Scientist: The most distinctive residue at this site is the terminal glycine, which carries sulfur in proteins of this family. Our target is the molybdopterin synthase sulfur carrier subunit from Cellulomonas: MTATMLLPAVLAGRAGGARTLHVTGATIAEVLEHVGAEHADLVEVIRGREGLSRYVNVYVNEVDVRGSGGLDTPVAAGDEIAVIPAVAGG

The starting binder is a nanobody: DVQLVESGGGLVQPGGSLRLSCAASGFSESHPFIGWFRQAPGKEREFIGAILIEYGRTYYAVSEKGRFTISRDNSKNTLYLQMNSLRPEDTAVYYCAADAQEDPSSKDFEREEYWGQGTLVTVSS

Computed backbone of the complex, before any changes:
Amino acid sequence: MTATMLLPAVLAGRAGGARTLHVTGATIAEVLEHVGAEHADLVEVIRGREGLSRYVNVYVNEVDVRGSGGLDTPVAAGDEIAVIPAVAGG
Amino acid sequence: DVQLVESGGGLVQPGGSLRLSCAASGFSESHPFIGWFRQAPGKEREFIGAILIEYGRTYYAVSEKGRFTISRDNSKNTLYLQMNSLRPEDTAVYYCAADAQEDPSSKDFEREEYWGQGTLVTVSS
Repeated sequence: MTATMLLPAVLAGRAGGARTLHVTGATIAEVLEHVGAEHADLVEVIRGREGLSRYVNVYVNEVDVRGSGGLDTPVAAGDEIAVIPAVAGG
Repeated sequence: DVQLVESGGGLVQPGGSLRLSCAASGFSESHPFIGWFRQAPGKEREFIGAILIEYGRTYYAVSEKGRFTISRDNSKNTLYLQMNSLRPEDTAVYYCAADAQEDPSSKDFEREEYWGQGTLVTVSS
């Protein structure tokens, strides 16, 4: 029923200090909606109104969702969702 | 103090291979995010991929086409970038960067917390 969201230390502060969240949802969009109910600050850095933020990359089982369905990417029980900061050149 | 030192850059012919190293030290956390980036002349710095140490997972940019592999030394904080089938378009300064305490949505996120000096890779015949 649940998937696992993996957070690096730099994002954990936006999730009450948690490095791992147990999440639900059939797609990345639904997962983010459910996570945002408790951790709105975290979700704000992951997506905006126009879709996934350019400041993060999101992976399902080590596959970048931008290479599959973006926010519509399916999520199944036992999946690992990683949120990795995408450090752009400055 | 976090310290990053890249090495292994140089001149290589198209189709060749090169392995870059990033010696990282001084982390106060047991699970740093460490990544590889590059900057070609006249272009913005480009993310290549990263390792999330705590979970032992590697993640690659969508534009990466399976020619590059990130790995690490199990007994040390050394990351490697194995580059195969190199092309002239891969010519760039390659950087490693380590986990910032910065919020990714803040202005300071774009300045990254810790970067090495870079190692130049030139792919030319």

Colleague: Every structure and change in binding I describe is computed, and none is measured. Numbering runs sequentially along each chain, with no antibody scheme.

At the start, the binder's CDR2 places Y59 against target Y59, E62, A82 and I84, while binder R57 forms salt bridges with target E62 and E80. CDR1 touches target I84, CDR3 meets target V10 and Y55, and the framework lies against the target's tail at V87 and G89.

Scientist: How do H31L and F33I together affect recognition of the target?

Colleague: Predicted recognition suffers. Both sit in CDR1, where H31 has no steady contact and F33 rests on target I84. The mutant has no reliable pose, so I cannot trace the loss or assign it to either replacement. The starting sequence remains the working design.

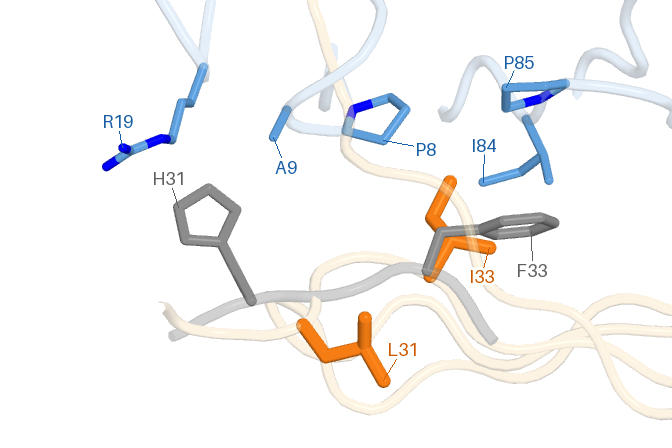
H31L and F33I are laid onto the earlier pose near target P8, R19 and I84, with old side chains gray, new ones orange and target residues blue. The close-ups each come from a single predicted structure, whose polar contacts are dashed; the discussion ignores those that don't recur across predictions.

Scientist: True or false: F33L alone boosts affinity.

Colleague: False; predicted affinity goes down. Leucine keeps the position hydrophobic but removes the ring that touches target I84. Again the pose is too uncertain to explain the loss, and F33 stays.

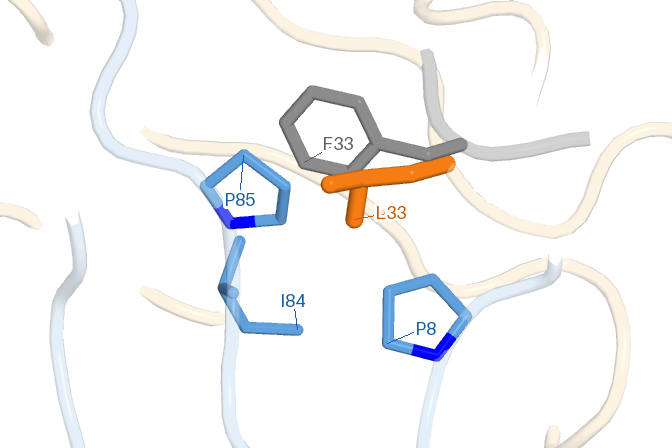
F33L is laid onto the earlier pose beside target P8, I84 and P85.

Scientist: Is the mutant with E110N and E112Y an upgrade or a downgrade?

Colleague: A large predicted upgrade, and it becomes the working design. In CDR3, position 110 touches target Y55 either way. Binder E112 only grazes target V87, whereas Y112 lies against target P85 and hydrogen-bonds to its backbone. Tyrosine suits such a spot, with a ring for the proline and a hydroxyl for the main chain.

The pose also shifts. Binder H31 gains a backbone hydrogen bond with target R19, and framework R45 and F47 meet target A88 and A86, while binder W115 leaves target V87. Neither replacement can take the credit alone.

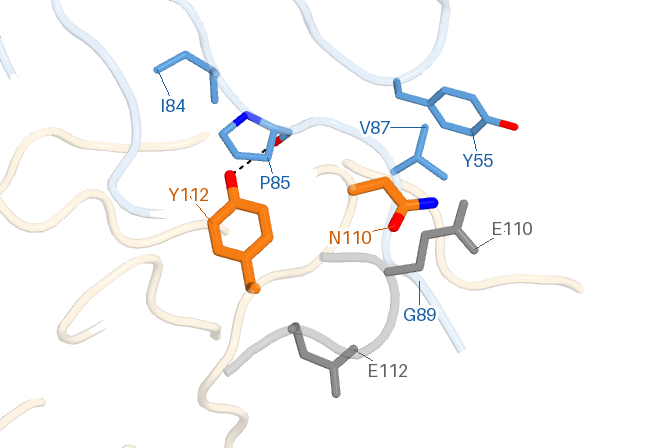
E110N and E112Y appear near target Y55, P85 and V87, with the old binder laid onto the new pose.

Scientist: Rank E102S against the working design: which binds more strongly?

Colleague: Neither; they look equivalent in the prediction. This CDR3 position has no steady target contact as glutamate or serine, which probably explains why losing the charge matters little. E102 stays.

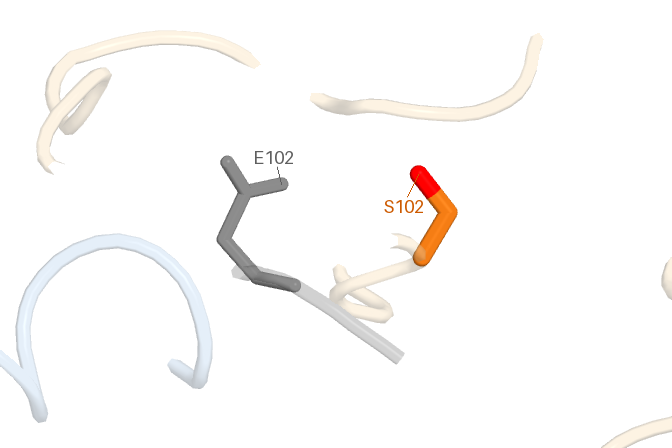
E102S is shown with the old binder laid onto the new pose and no target residue close enough to draw.

Scientist: Help me understand what D99F with Y112I does to recognition.

Colleague: Modelled recognition suffers. In CDR3, D99 touches target P8 and A9 and hydrogen-bonds to the backbone of target A9 and V10. Phenylalanine's side chain cannot make those bonds and meets target V87 instead, while I112 loses the tyrosine's hold on target P85. The pose shifts, trading several other contacts. Losing two backbone anchors plausibly hurts, though their effects are not separated. Neither replacement is kept.

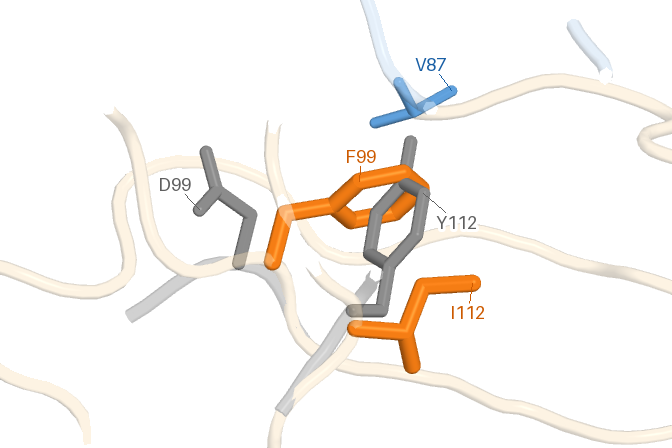
D99F and Y112I appear with target V87, the old binder laid onto the new pose.

Scientist: True or false: F109L raises affinity.

Colleague: False; computed affinity stays level. F109 in CDR3 nestles against target L11, V45 and Y55, while leucine finds no lasting contact. Binder N110 picks up target V56, which may compensate, but the contacts do not clearly explain this tolerance. F109 stays.

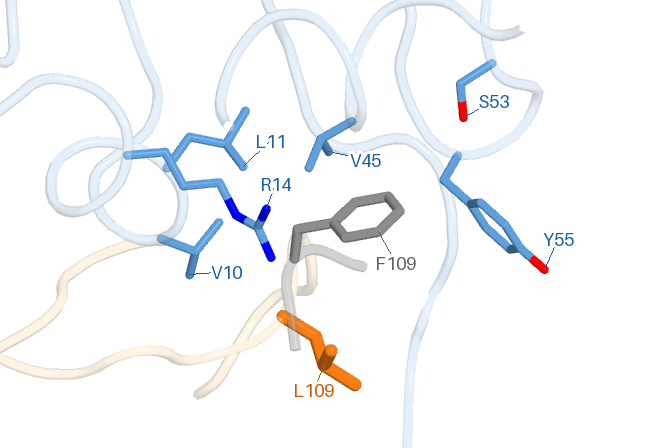
F109L is shown near target L11, V45 and Y55.

Scientist: On the present working design, is F33L an upgrade or a downgrade?

Colleague: A predicted upgrade, and it is carried forward. Binder F33 now touches target P8 and I84; leucine keeps both and adds target P85, although binder H31 loses its bond with target R19 and binder R57 its packing against target E80. The same replacement hurts in the starting design, so the branched side chain probably fits because the pose has since shifted.

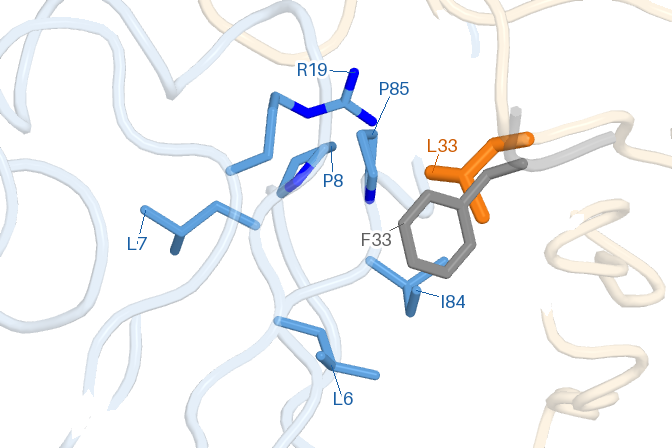
F33L is shown among target P8, R19, I84 and P85.

Scientist: Which binds more strongly, the mutant with Y59H and E102F or the working design?

Colleague: The working design, by a wide predicted margin. Binder Y59 covers target Y59, E62, A82 and I84, while binder E102 has no stable partner. That makes the tyrosine a natural suspect, but with two replacements and no dependable pose, the cause stays open.

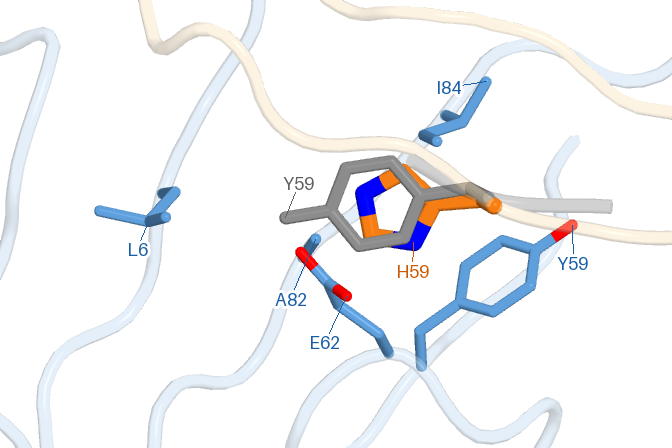
Y59H is shown near target Y59, E62, A82 and I84.

Scientist: What does D99E do to recognition?

Colleague: Predicted recognition improves, and E99 joins the working design. Both acids hydrogen-bond to the backbone of target A9 and V10, at the start of a helix, where exposed amide groups generally welcome a carboxylate. The longer glutamate touches target P8 as well as A9, which may account for the gain in this setting.

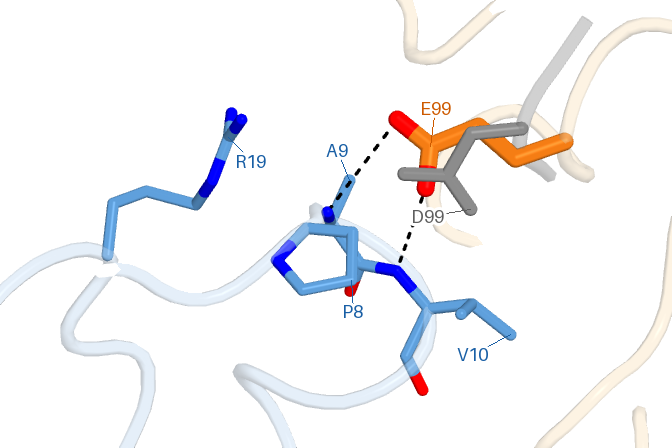
D99E is shown beside target P8, A9 and V10.

Scientist: True or false: restoring phenylalanine with L33F boosts affinity.

Colleague: False; predicted affinity falls sharply. The ring keeps target P8 and I84 but trades target P85 for L6. Binder F47 loses target A86, binder Y55 loses target L6, and binder E54 loses its salt bridge with target R19. New contacts, including a bridge from binder R57 to target E62, apparently do not compensate. The larger ring seems to unsettle this pose, and L33 stays.

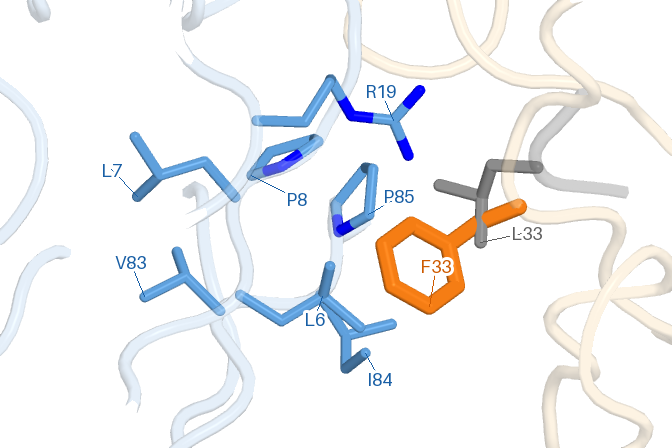
L33F is shown among target L6, P8, I84 and P85.

Scientist: Is Y59R with E99G an upgrade or a downgrade?

Colleague: A large predicted downgrade, so both are dropped. Arginine puts a flexible, charged chain where a ring covers target A82 and I84, and glycine removes the carboxylate that holds the backbone of target A9 and V10. Either could hurt, but no trustworthy pose emerges to show how.

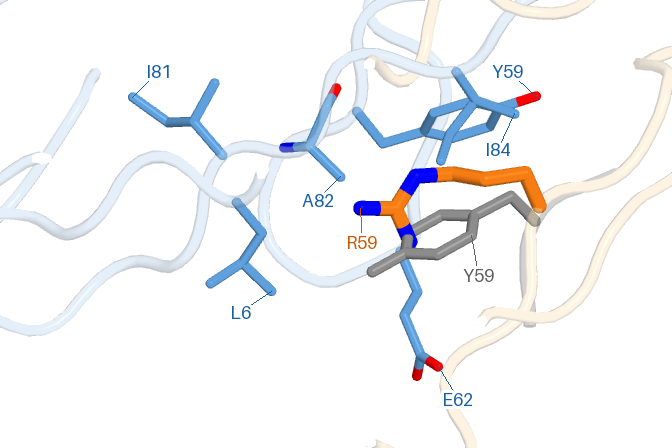
Y59R is laid onto the earlier pose near target Y59, E62, A82 and I84.

Scientist: How does Y59H alone rank against the working design?

Colleague: The working design is predicted to bind more strongly and keeps its tyrosine. Histidine touches the same target residues, Y59, E62, A82 and I84, and binder F37 and L52 even gain contacts with target A86 and I84. The contacts therefore do not explain the loss; perhaps the smaller, more polar ring covers this patch less well.

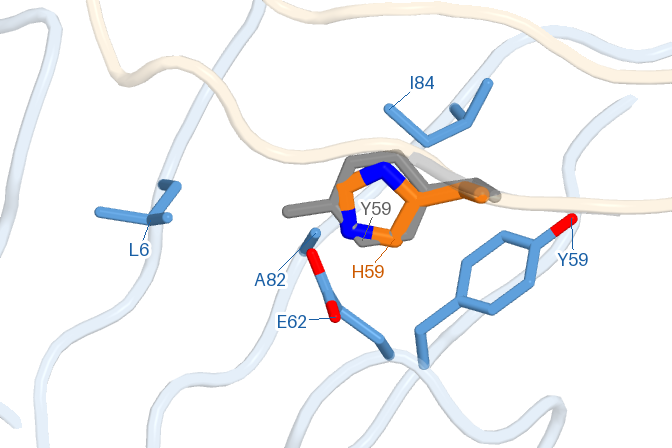
Y59H is shown with target L6, Y59, E62, A82 and I84.

Scientist: I wonder how R111W affects recognition.

Colleague: Modelled recognition improves, and W111 is carried forward. In CDR3, R111 merely brushes target V10, whereas tryptophan settles among target V10, L11, V45, Y55, V56 and P85. A broad aromatic side chain probably suits this hydrophobic pocket better than a charged one.

Binder D103 also gains a salt bridge with target R14, and binder L52 reaches target I84. Binder N110 leaves target Y55 and hydrogen-bonds to the backbone of target G90, the terminal glycine.

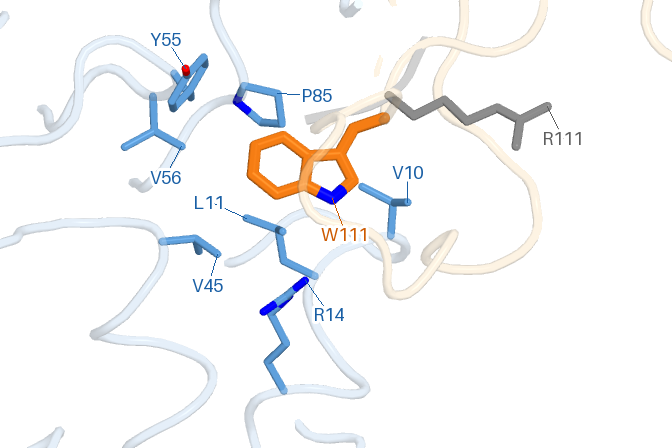
R111W is shown among target V10, L11, V45, Y55, V56 and P85.

Scientist: True or false: Y112K increases affinity.

Colleague: False; expected affinity drops. Lysine touches target G89 and gives up the tyrosine's packing and hydrogen bond at target P85. Binder W111 picks up a bond to that backbone but loses target V10, and the links to target R14 and G90 disappear. Y112 may help position the surrounding loop, and it stays.

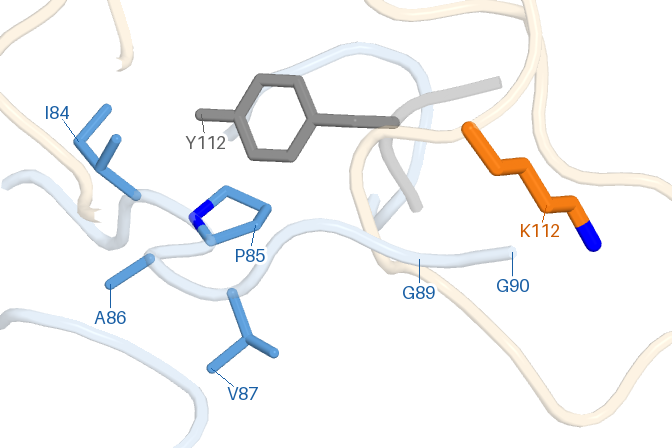
Y112K is shown near target P85, G89 and G90.

Scientist: Is going back with E99D now an upgrade or a downgrade?

Colleague: Neither; the prediction is a sideways move, so E99 stays. Glutamate touches target A9 and V10 and bonds to both backbones, while aspartate holds only V10. With binder W111 present, the acid's length seems to matter less.

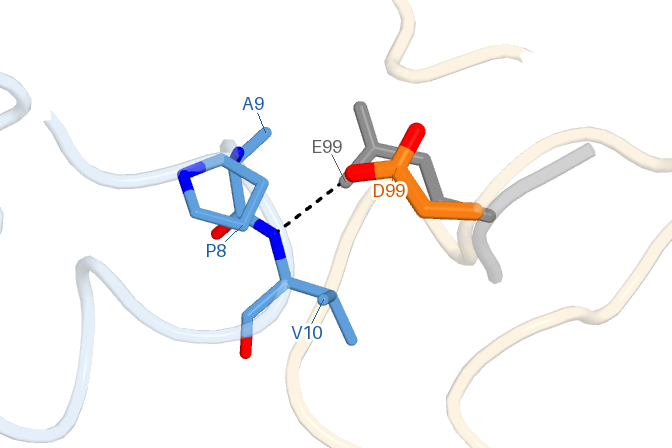
E99D is shown beside target P8, A9 and V10.

Scientist: Rank E99M against the working design.

Colleague: The working design binds more strongly in the prediction and is retained. Methionine lies against target P8, V10 and P85 but loses the hydrogen bonds to the backbone of target A9 and V10. Since it is similar in size to glutamate, this suggests that the carboxylate is worth more here than hydrophobic contact.

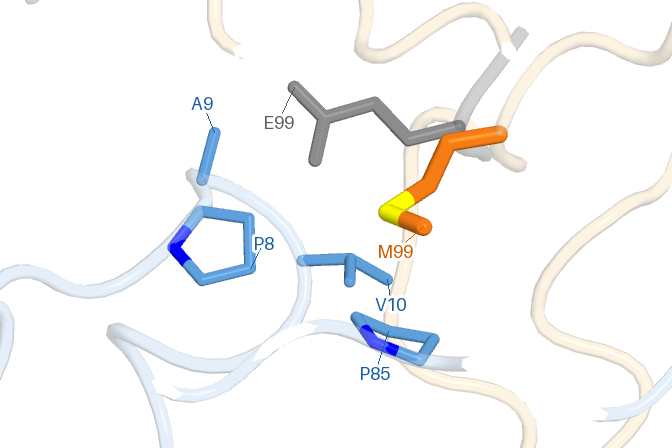
E99M is shown with target P8, A9, V10 and P85.

Scientist: What happens to recognition with E99L and W111Q together?

Colleague: Predicted recognition suffers badly, and neither is kept. Leucine touches target V10 and P85 without the acid's backbone bonds. Glutamine leaves the tryptophan's pocket for target G89. Binder F109 gains target L11 and V56, but the links to target R14 and G90 are lost. Both replacements plausibly contribute.

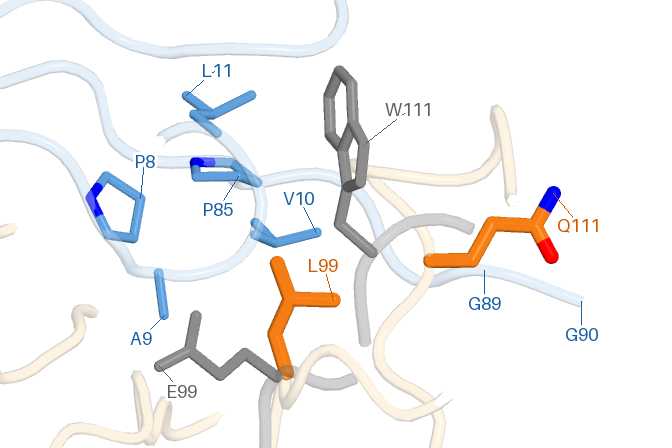
E99L and W111Q are shown near target A9, V10, L11, P85 and G89.

Scientist: True or false: D108P with F109E boosts affinity.

Colleague: False; computed affinity stays level, and the working design stands. These CDR3 neighbours roughly exchange roles. Beforehand, D108 bonds backbone to backbone with target G90, and F109 touches target V45 and Y55. Afterwards, P108 touches target Y55, and E109 makes a main-chain bond with target G89. The exchange may balance out, even though binder N110 loses its bond to target G90.

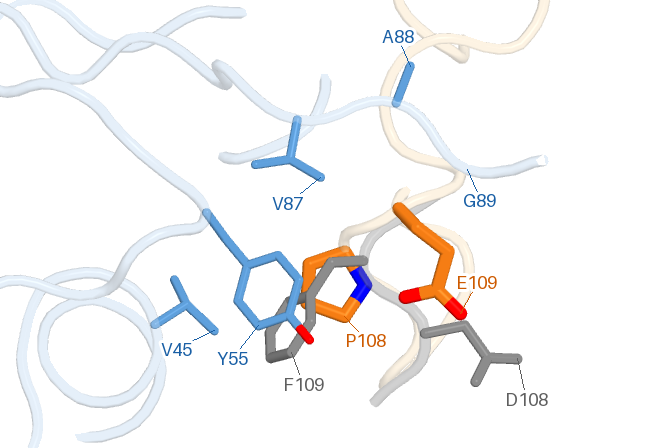
D108P and F109E are shown near target V45, Y55 and G89.

Scientist: Which design comes out best overall?

Colleague: The one carrying F33L, D99E, E110N, R111W and E112Y, predicted to bind far better than the start, with a confidently modelled interface: DVQLVESGGGLVQPGGSLRLSCAASGFSESHPLIGWFRQAPGKEREFIGAILIEYGRTYYAVSEKGRFTISRDNSKNTLYLQMNSLRPEDTAVYYCAAEAQEDPSSKDFNWYEYWGQGTLVTVSS

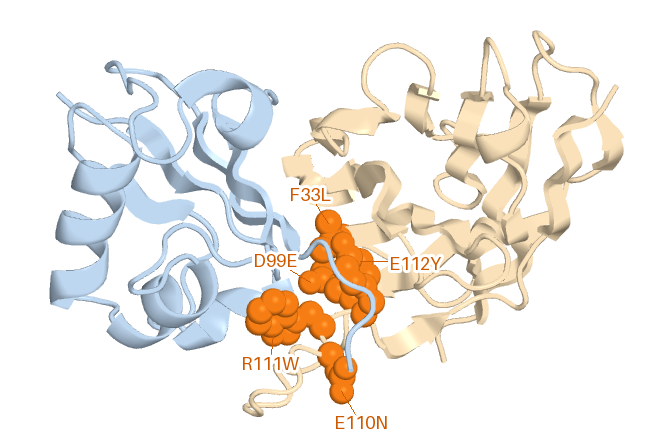
The whole final complex shows the target in pale blue and the binder in pale orange, with side chains that differ from the start as orange spheres.

Scientist: So what does this target want from a binder?

Colleague: The predictions favor hydrophobic packing around target P85, secured by hydrogen bonds to the target's backbone. In the binder, that means tryptophan at 111 for the pocket, tyrosine at 112 for the proline and its backbone, and either acid at 99 for the helix beginning at target A9 and V10. They favor tyrosine at binder 59 over the patch around target I84, and leucine at binder 33 once N110 and Y112 are present. The framework supports the target's tail, while binder 102, 108 and 109 tolerate some changes without gain.

They argue against a hydrophobic residue at binder 99, histidine at 59, lysine at 112, or a return to phenylalanine at 33 in this pose. That last preference depends on the rest of the binder, so a rejected replacement deserves another look when the pose moves.